Interviewer: The target is DNA polymerase III subunit epsilon: MKRIIFLDVETTGLFVEHGDRIIEIGCVEVINGHLTGRVFHSYFNPEVKITQGAFNVHGIKDDFLLLKPMFYEKINEFIGFINNSTIIAHNAKFDINFINKEIYLTNFKIKKIQNYANILDSLLLFRKLYPRKKNNLNDLCLKFNLIKNKKRIHGALNDAFLLAVLIIKTGFIEKDFCIEI

The starting nanobody, numbered sequentially along its chain, is: QVQLVESGGGLVQPGGSLRLSCAASGFTISTAIMGWFRQDPGKEREFVAALVGDDYVKAYADSVKGRFTISRDNAKNTLYLQMNNPKPEDTAVYYCARWGHASKNSPYASYSYWGQGTQVTVSS

Computed backbone of the complex, before any changes:
């Protein structure tokens, strides 16, 4: 039984080293090539301002996040959800660096996410499949007719789901899914 | 308050067709990931189909591929499941769902909001 978690995050900015924080995590569960319907999805109060560049990508406003939980309130639930799985993320180093920073800020005794789950990077996969092509999630989704245009507001749960459907449609991990566009 | 109300269930003969509807209130259906799930008595709930927001992505379980179609009408705020060529194993309670995040009142991972379900029975 192979348990896969497709994961995406949204953040206040691009640079964890500059104090940027996670504002949304979306996870979609797939077991033996089947969507189970189980997800992890949460917004977080980052306690820092969202950069204009990040807002342009995800459309999430600072005041929406004021009453959302802090990461430390959800960390045990999150770790429990991803434990004993393979996480797939597109450009996974970005997401993993942000998650590990949030874990560190919460509790030194909680291990890095790589100790709970295997990490696979779908960007690296698609670079092998389509060398010298644009392999960001939007361009791949356009190539496979999963979206109609590139101008869309990103959400972590929506993008995790799109990544799951993309991987299934290409036949790389599982061949049990049926995807209709 | 979010509400999902399924309708259109009933008895259908193998090879026939049936259309399920899910009227949504309390949110805009085009902003959410919507899906259909089903459950037999004594079994776990099973994924049937999903529709992602305004991007028109559709996903299906292998068991219904080529027979069922998920769609929505944004003006009516309604999700549909068109069931063509149903088989006896498609007999179940069908649930409409919105995939969402955990509420303030739930300590668990994100819950989908669910309707009360509609029974579909495919005669053997």
């Amino acid at each position: 039984m192979k348990r896969i978690i497709f994961l995406d995050v949204e953040t206040t900015g691009l640079f964890v080293e500059h104090g940027d924080r996670i504002i949304e995590i979306g996870c979609v569960e797939v077991i033996n090539g089947h969507l189970t319907g189980r997800v992890f999805h949460s917004y977080f109060n980052p306690e820092v301002k969202i950069t204009q560049g990040a807002f342009n990508v995800h459309g999430i406003k600072d005041d929406f996040l004021l009453l959302k939980p802090m990461f430390y309130e959800k960390i045990n639930e999150f770790i429990g959800f991803i434990n004993n799985s393979t996480i797939i993320a597109h450009n996974a180093k970005f997401d993993i660096n942000f998650i590990n920073k949030e874990i560190y800020l919460t509790n030194f005794k909680i291990k890095k996410i790589q100790n709970y789950a295997n990490i696979l990077d779908s960007l690296l996969l698609f670079r092998k499949l389509y060398p010298r092509k644009k392999n960001n999630l939007n361009d791949l989704c356009l190539k496979f007719n999963l979206i109609k245009n590139k101008k869309r507001i990103h959400g972590a749960l929506n993008d995790a789901f799109l990544l799951a459907v993309l991987i299934i449609k290409t036949g790389f991990i599982e061949k049990d899914f049926c995807i209709e566009i | 308050q979010v509400q999902l109300v399924e309708s259109g269930g009933g008895l259908v003969q193998p090879g026939g067709s049936l259309r399920l509807s899910c009227a949504a209130s309390g949110f805009t259906i085009s902003t959410a990931i919507m899906g259909w799930f089903r459950q037999d008595p004594g079994k776990e709930r099973e994924f049937v189909a999903a529709l992602v927001g305004d991007d028109y992505v559709k996903a299906y379980a292998d068991s219904v591929k080529g027979r069922f179609t998920i769609s929505r009408d944004n003006a009516k705020n309604t999700l549909y499941l068109q069931m063509n060529n149903p088989k006896p194993e498609d007999t179940a309670v069908y649930y409409c769902a919105r995939w969402g995040h955990a509420s303030k009142n739930s300590p668990y991972a994100s819950y989908s909001y669910w309707g009360q379900g509609t029974q579909v029975t495919v005669s053997s």

Designer: All structures and binding effects here are predictions from computer-modelled interfaces, not measurements.

Interviewer: Is it true that V57→M, in the nanobody's CDR2, would leave binding unaffected?

Designer: No, predicted binding would drop. Methionine is longer and more flexible than valine, but neither design docks reliably, so no contact explains the loss. The starting design remains the parent, the best so far, on which each trial builds.

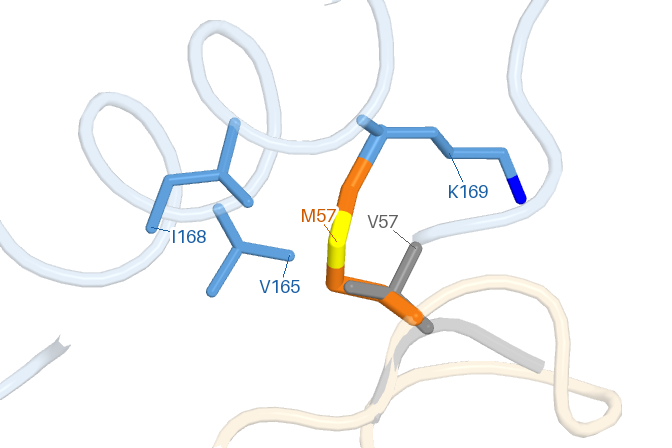
V57→M near target V165, I168 and K169, with the parent overlaid on the new pose, the old side chain gray, the new one orange and target residues blue. In every panel, a dashed line is a polar contact in that particular model; a bond that most other predictions lack is treated as absent in the text.

Interviewer: Say whether G100→I, in CDR3, raises binding.

Designer: It doesn't; it lowers predicted binding. A branched side chain restricts a backbone that glycine leaves flexible, but without a dependable pose the cause is unknown. G100 stays.

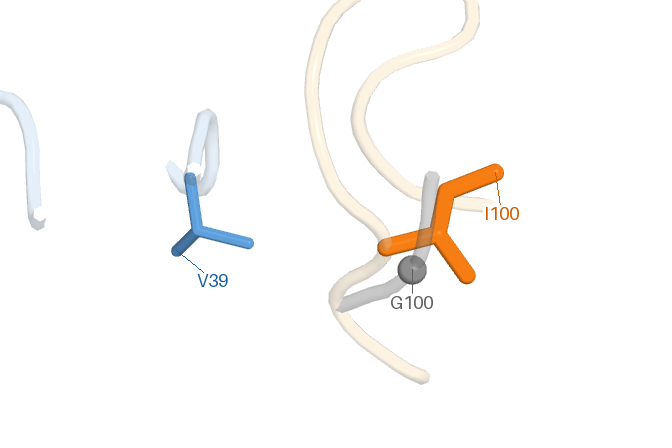
G100→I near target V39, with the parent overlaid on the new pose.

Interviewer: Is binding worse or better with K58→R + Y108→W + S110→R?

Designer: Worse, by prediction. Position 58 in CDR2 stays positive, while CDR3 gains a larger ring and a charge. The placement remains uncertain, so I can't blame any one substitution. None is kept.

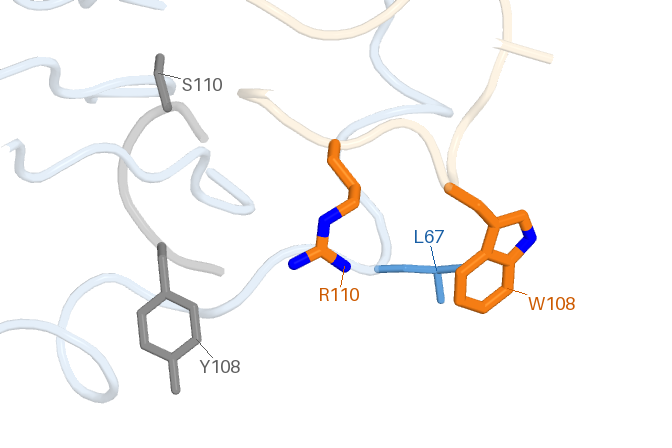
S110→R and Y108→W with target L67, the parent overlaid on the new pose.

Interviewer: Would K58→Y + A59→S + K104→F leave binding unaffected?

Designer: No, modelled binding would fall. Aromatic rings replace lysines in CDR2 and CDR3, and position 59 gains a hydroxyl. There are still no trustworthy contacts to interpret, and the parent stands.

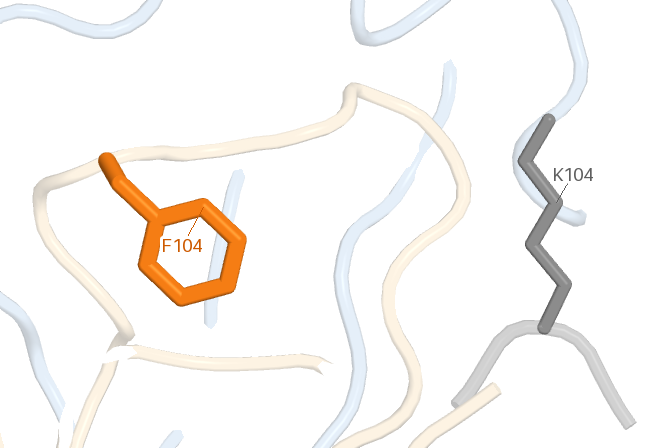
K104→F, with the parent overlaid on the new pose and no target residue close enough to draw.

Interviewer: Does V57→F raise binding?

Designer: It doesn't; predicted binding goes down. Like methionine, phenylalanine adds hydrophobic bulk without settling the nanobody on the target. Valine stays.

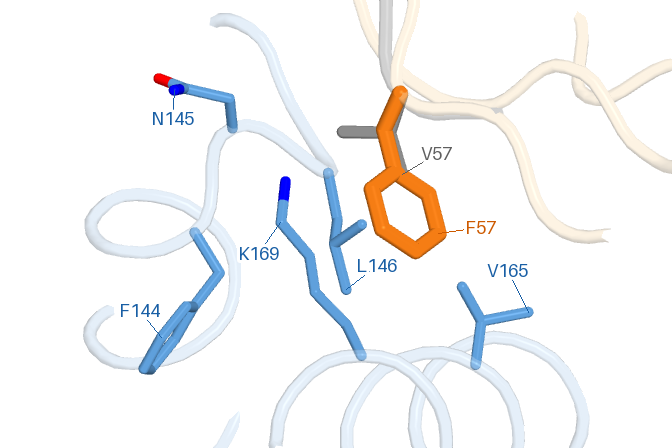
V57→F near target F144, N145, L146 and V165, with the parent overlaid on the new pose.

Interviewer: Is Y56→F + V57→L + S110→N worse or better for binding?

Designer: Worse in the model. CDR2 loses a hydroxyl and again grows at 57, while CDR3 gains an amide. Docking is still unresolved, so the cause is open and the set is dropped.

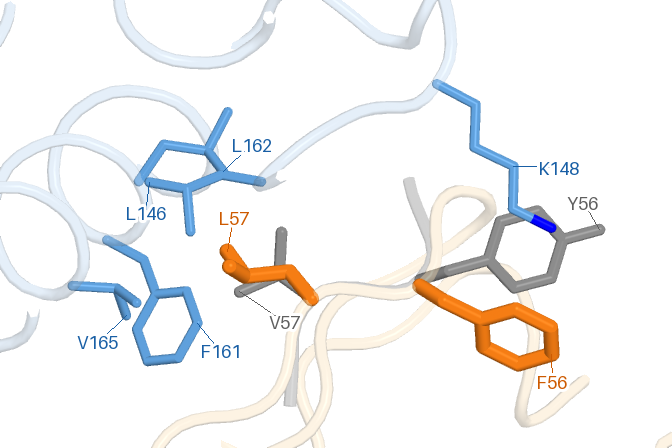
V57→L and Y56→F near target L146, K148, F161 and L162.

Interviewer: Is it true that I33→L, in CDR1, would make no difference?

Designer: No, predicted binding would rise. The nanobody now takes a credible pose, with its L33 against L157 and F161 on a target helix. Leucine is the same size as isoleucine but branches farther from the backbone, which probably suits this hydrophobic patch. This becomes the parent.

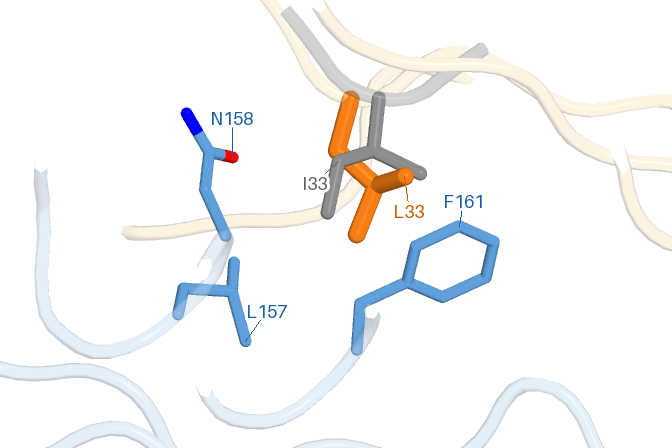
I33→L beside target L157, N158 and F161.

Interviewer: Say whether Y108→R, in CDR3, strengthens binding.

Designer: It doesn't; it weakens the predicted binding. The tyrosine only grazes target E77. Arginine could in principle pair with that acid, yet the pose becomes unreliable. So slight a contact hardly explains the loss. Y108 stays.

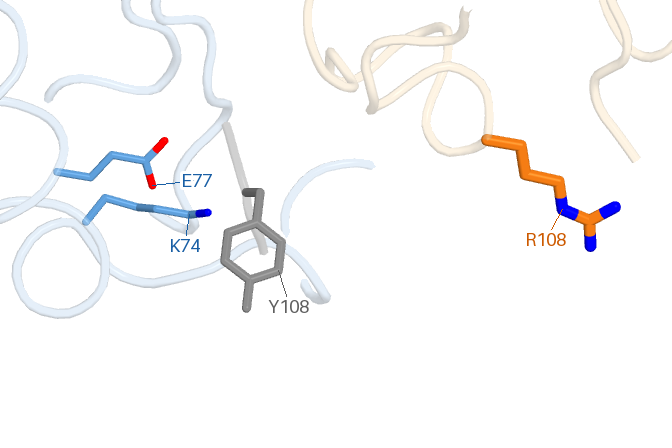
Y108→R near target K74 and E77, with the variant overlaid on the parent's pose.

Interviewer: Is binding worse or better with V57→R?

Designer: Far worse, as modelled. Valine nestles against target L146, I147 and L162, and with arginine the defined pose disappears. A long, charged side chain probably fits poorly among those hydrophobic residues, so it is rejected.

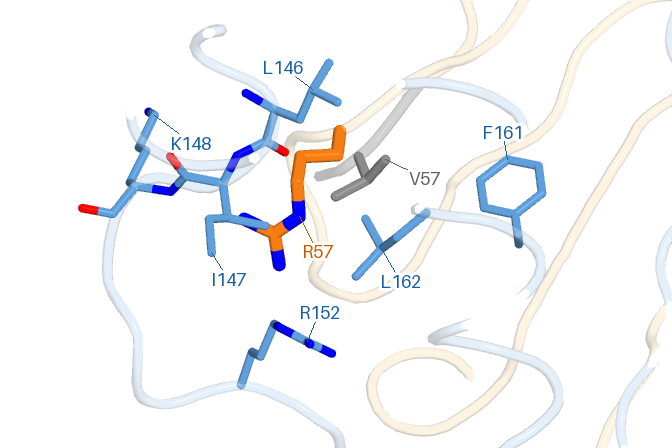
V57→R near target L146, I147, F161 and L162, with the variant overlaid on the parent's pose.

Interviewer: Would binding be unaffected by A109→G, in CDR3?

Designer: No, it is predicted to drop sharply. Alanine merely brushes target H41, yet with glycine the docking becomes uncertain. Added loop flexibility may matter in this parent, though the contacts don't show why. It isn't kept.

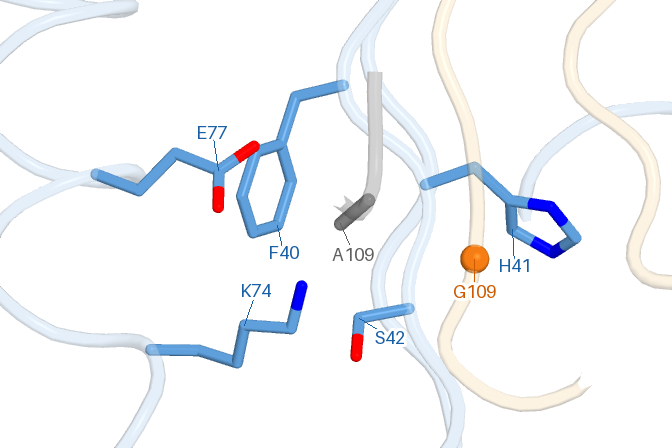
A109→G near target F40, H41 and S42.

Interviewer: Say whether V57→A + W99→Y + Y111→N raises binding.

Designer: It does, by a large predicted margin, and the pose shifts. Where V57 lay against target L146, I147 and L162, A57 touches L146 and F161 and forms a hydrogen bond with L146, backbone to backbone. A smaller side chain may let the chains approach more closely.

In CDR3, W99 rested on target G37 and F161. Y99 rests on G37 and V39 and hydrogen-bonds to the G37 backbone, plausibly through its hydroxyl. Position 111 has no lasting contact either way.

Interviewer: What happens elsewhere?

Designer: The nanobody's T31 leaves target I153 for a backbone hydrogen bond to N158. Its framework F47 meets G37, its Y56 also bonds to the L146 backbone, and its H101 stops packing against H41. No substitution can take sole credit, and all three enter the parent.

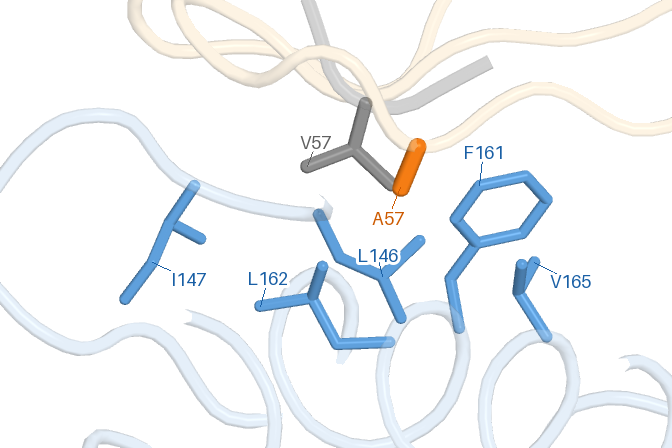
V57→A beside target L146, I147, F161 and L162.

Interviewer: Is binding worse or better with H101→E, in CDR3?

Designer: Better, the model predicts. Histidine only skims target H41 and K68, whereas glutamate forms a salt bridge with K68 and lies against Y43. Complementing the lysine's charge is the likely benefit. In CDR2, D54 gains packing and a hydrogen bond with target K148, while D55 loses I147 and Y56 loses its bond to L146. E101 is carried forward.

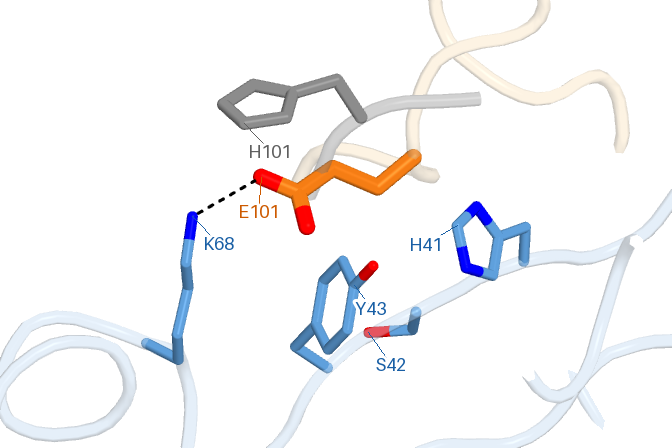
H101→E beside target H41, Y43 and K68.

Interviewer: Is it true that A32→Y + G53→S + A109→G would leave binding unaffected?

Designer: No, computed binding would decline. In CDR1, position 32 loses its faint touch on target N158, while S53 in CDR2 picks one up. G109 brushes target V39, F40 and H41, where alanine had no steady partner. The nanobody's T31 loses its bond to N158, and D54 lets go of K148. Those losses may explain the decline, but this trial can't assign them to one substitution. The parent is unchanged.

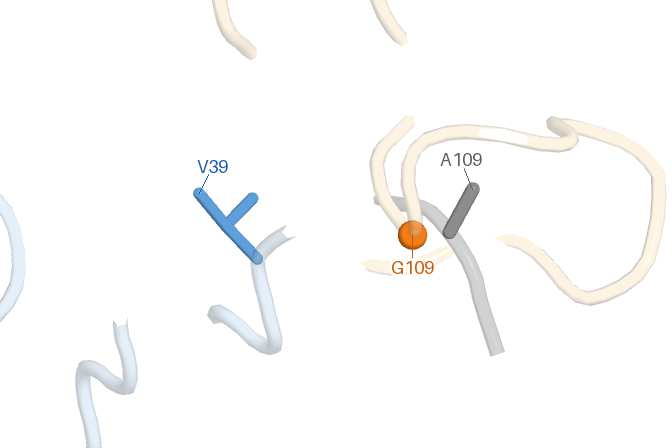
A109→G near target V39.

Interviewer: Does A32→Y + K104→Y + A109→G raise binding?

Designer: It does, in the prediction. K104 hardly reached target E77, but Y104 lies across E77, G80 and F81 on a helix, where glycine's lack of a side chain probably leaves room for a ring. Nearby, the nanobody's A102 meets V39, and its S103 packs against and hydrogen-bonds to E77, although D54 loses its bond to K148.

Position 32 grazes N158 before and after, and 109 has no steady contact. That points to Y104, though it isn't tested alone. All three join the parent, so glycine at 109, costly by itself earlier, is tolerated in this setting.

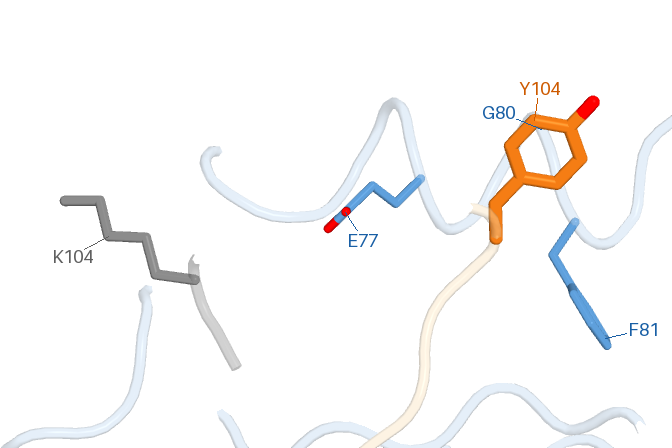
K104→Y beside target E77, G80 and F81, with the parent overlaid on the new pose.

Interviewer: Is binding worse or better with G53→S alone?

Designer: Predicted binding is much worse. Glycine has no steady contact, and serine gains only a light touch on target N158. Meanwhile the nanobody's T31 loses its hydrogen bond to N158, and S103 loses its bond to E77. The T31 bond also disappears in the earlier trial containing serine here, suggesting that CDR2 needs glycine's small size or backbone freedom. G53 stays.

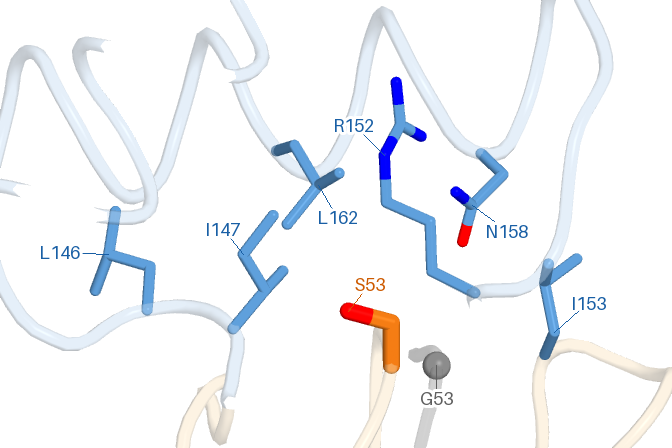
G53→S near target L146, I147, N158 and L162.

Interviewer: Which design is best overall?

Designer: The one carrying A32→Y + I33→L + V57→A + W99→Y + H101→E + K104→Y + A109→G + Y111→N. It has a confidently modelled interface and far better predicted binding than the start: QVQLVESGGGLVQPGGSLRLSCAASGFTISTYLMGWFRQDPGKEREFVAALVGDDYAKAYADSVKGRFTISRDNAKNTLYLQMNNPKPEDTAVYYCARYGEASYNSPYGSNSYWGQGTQVTVSS

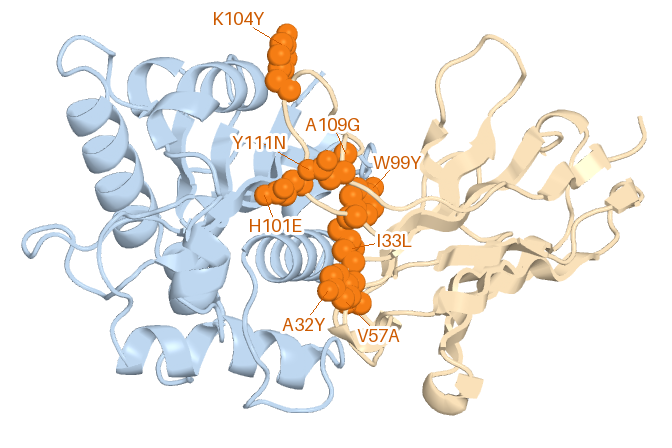
The final complex, with the target pale blue, the nanobody pale orange and side chains that differ from the start as orange spheres.

Interviewer: What does this target want from a binder?

Designer: The predictions favor hydrophobic cover for the target helix bearing L157 and F161, supplied by leucine at nanobody position 33 along with A50, V52 and A59. The backbones of T31 and L33 bond to target N158. Beside target L146, they favor a small residue at 57. Framework F47 covers target L35 to G37, and D62 hydrogen-bonds to H34.

CDR3 follows the target strand, with backbone hydrogen bonds from G100 and A102 to H41 and from P107 to V39. Its favored side chains are tyrosine at 99 by target G37, an acid at 101 facing K68, serine at 103 bonding to E77, and tyrosine at 104 over G80 and F81, though both tyrosines arrive in combinations.

The predictions argue against bulk or positive charge at 57, serine at 53, isoleucine at 100 and arginine at 108. They also favor checking glycine at 109 in each new parent, since its effect appears to depend on the rest of the design.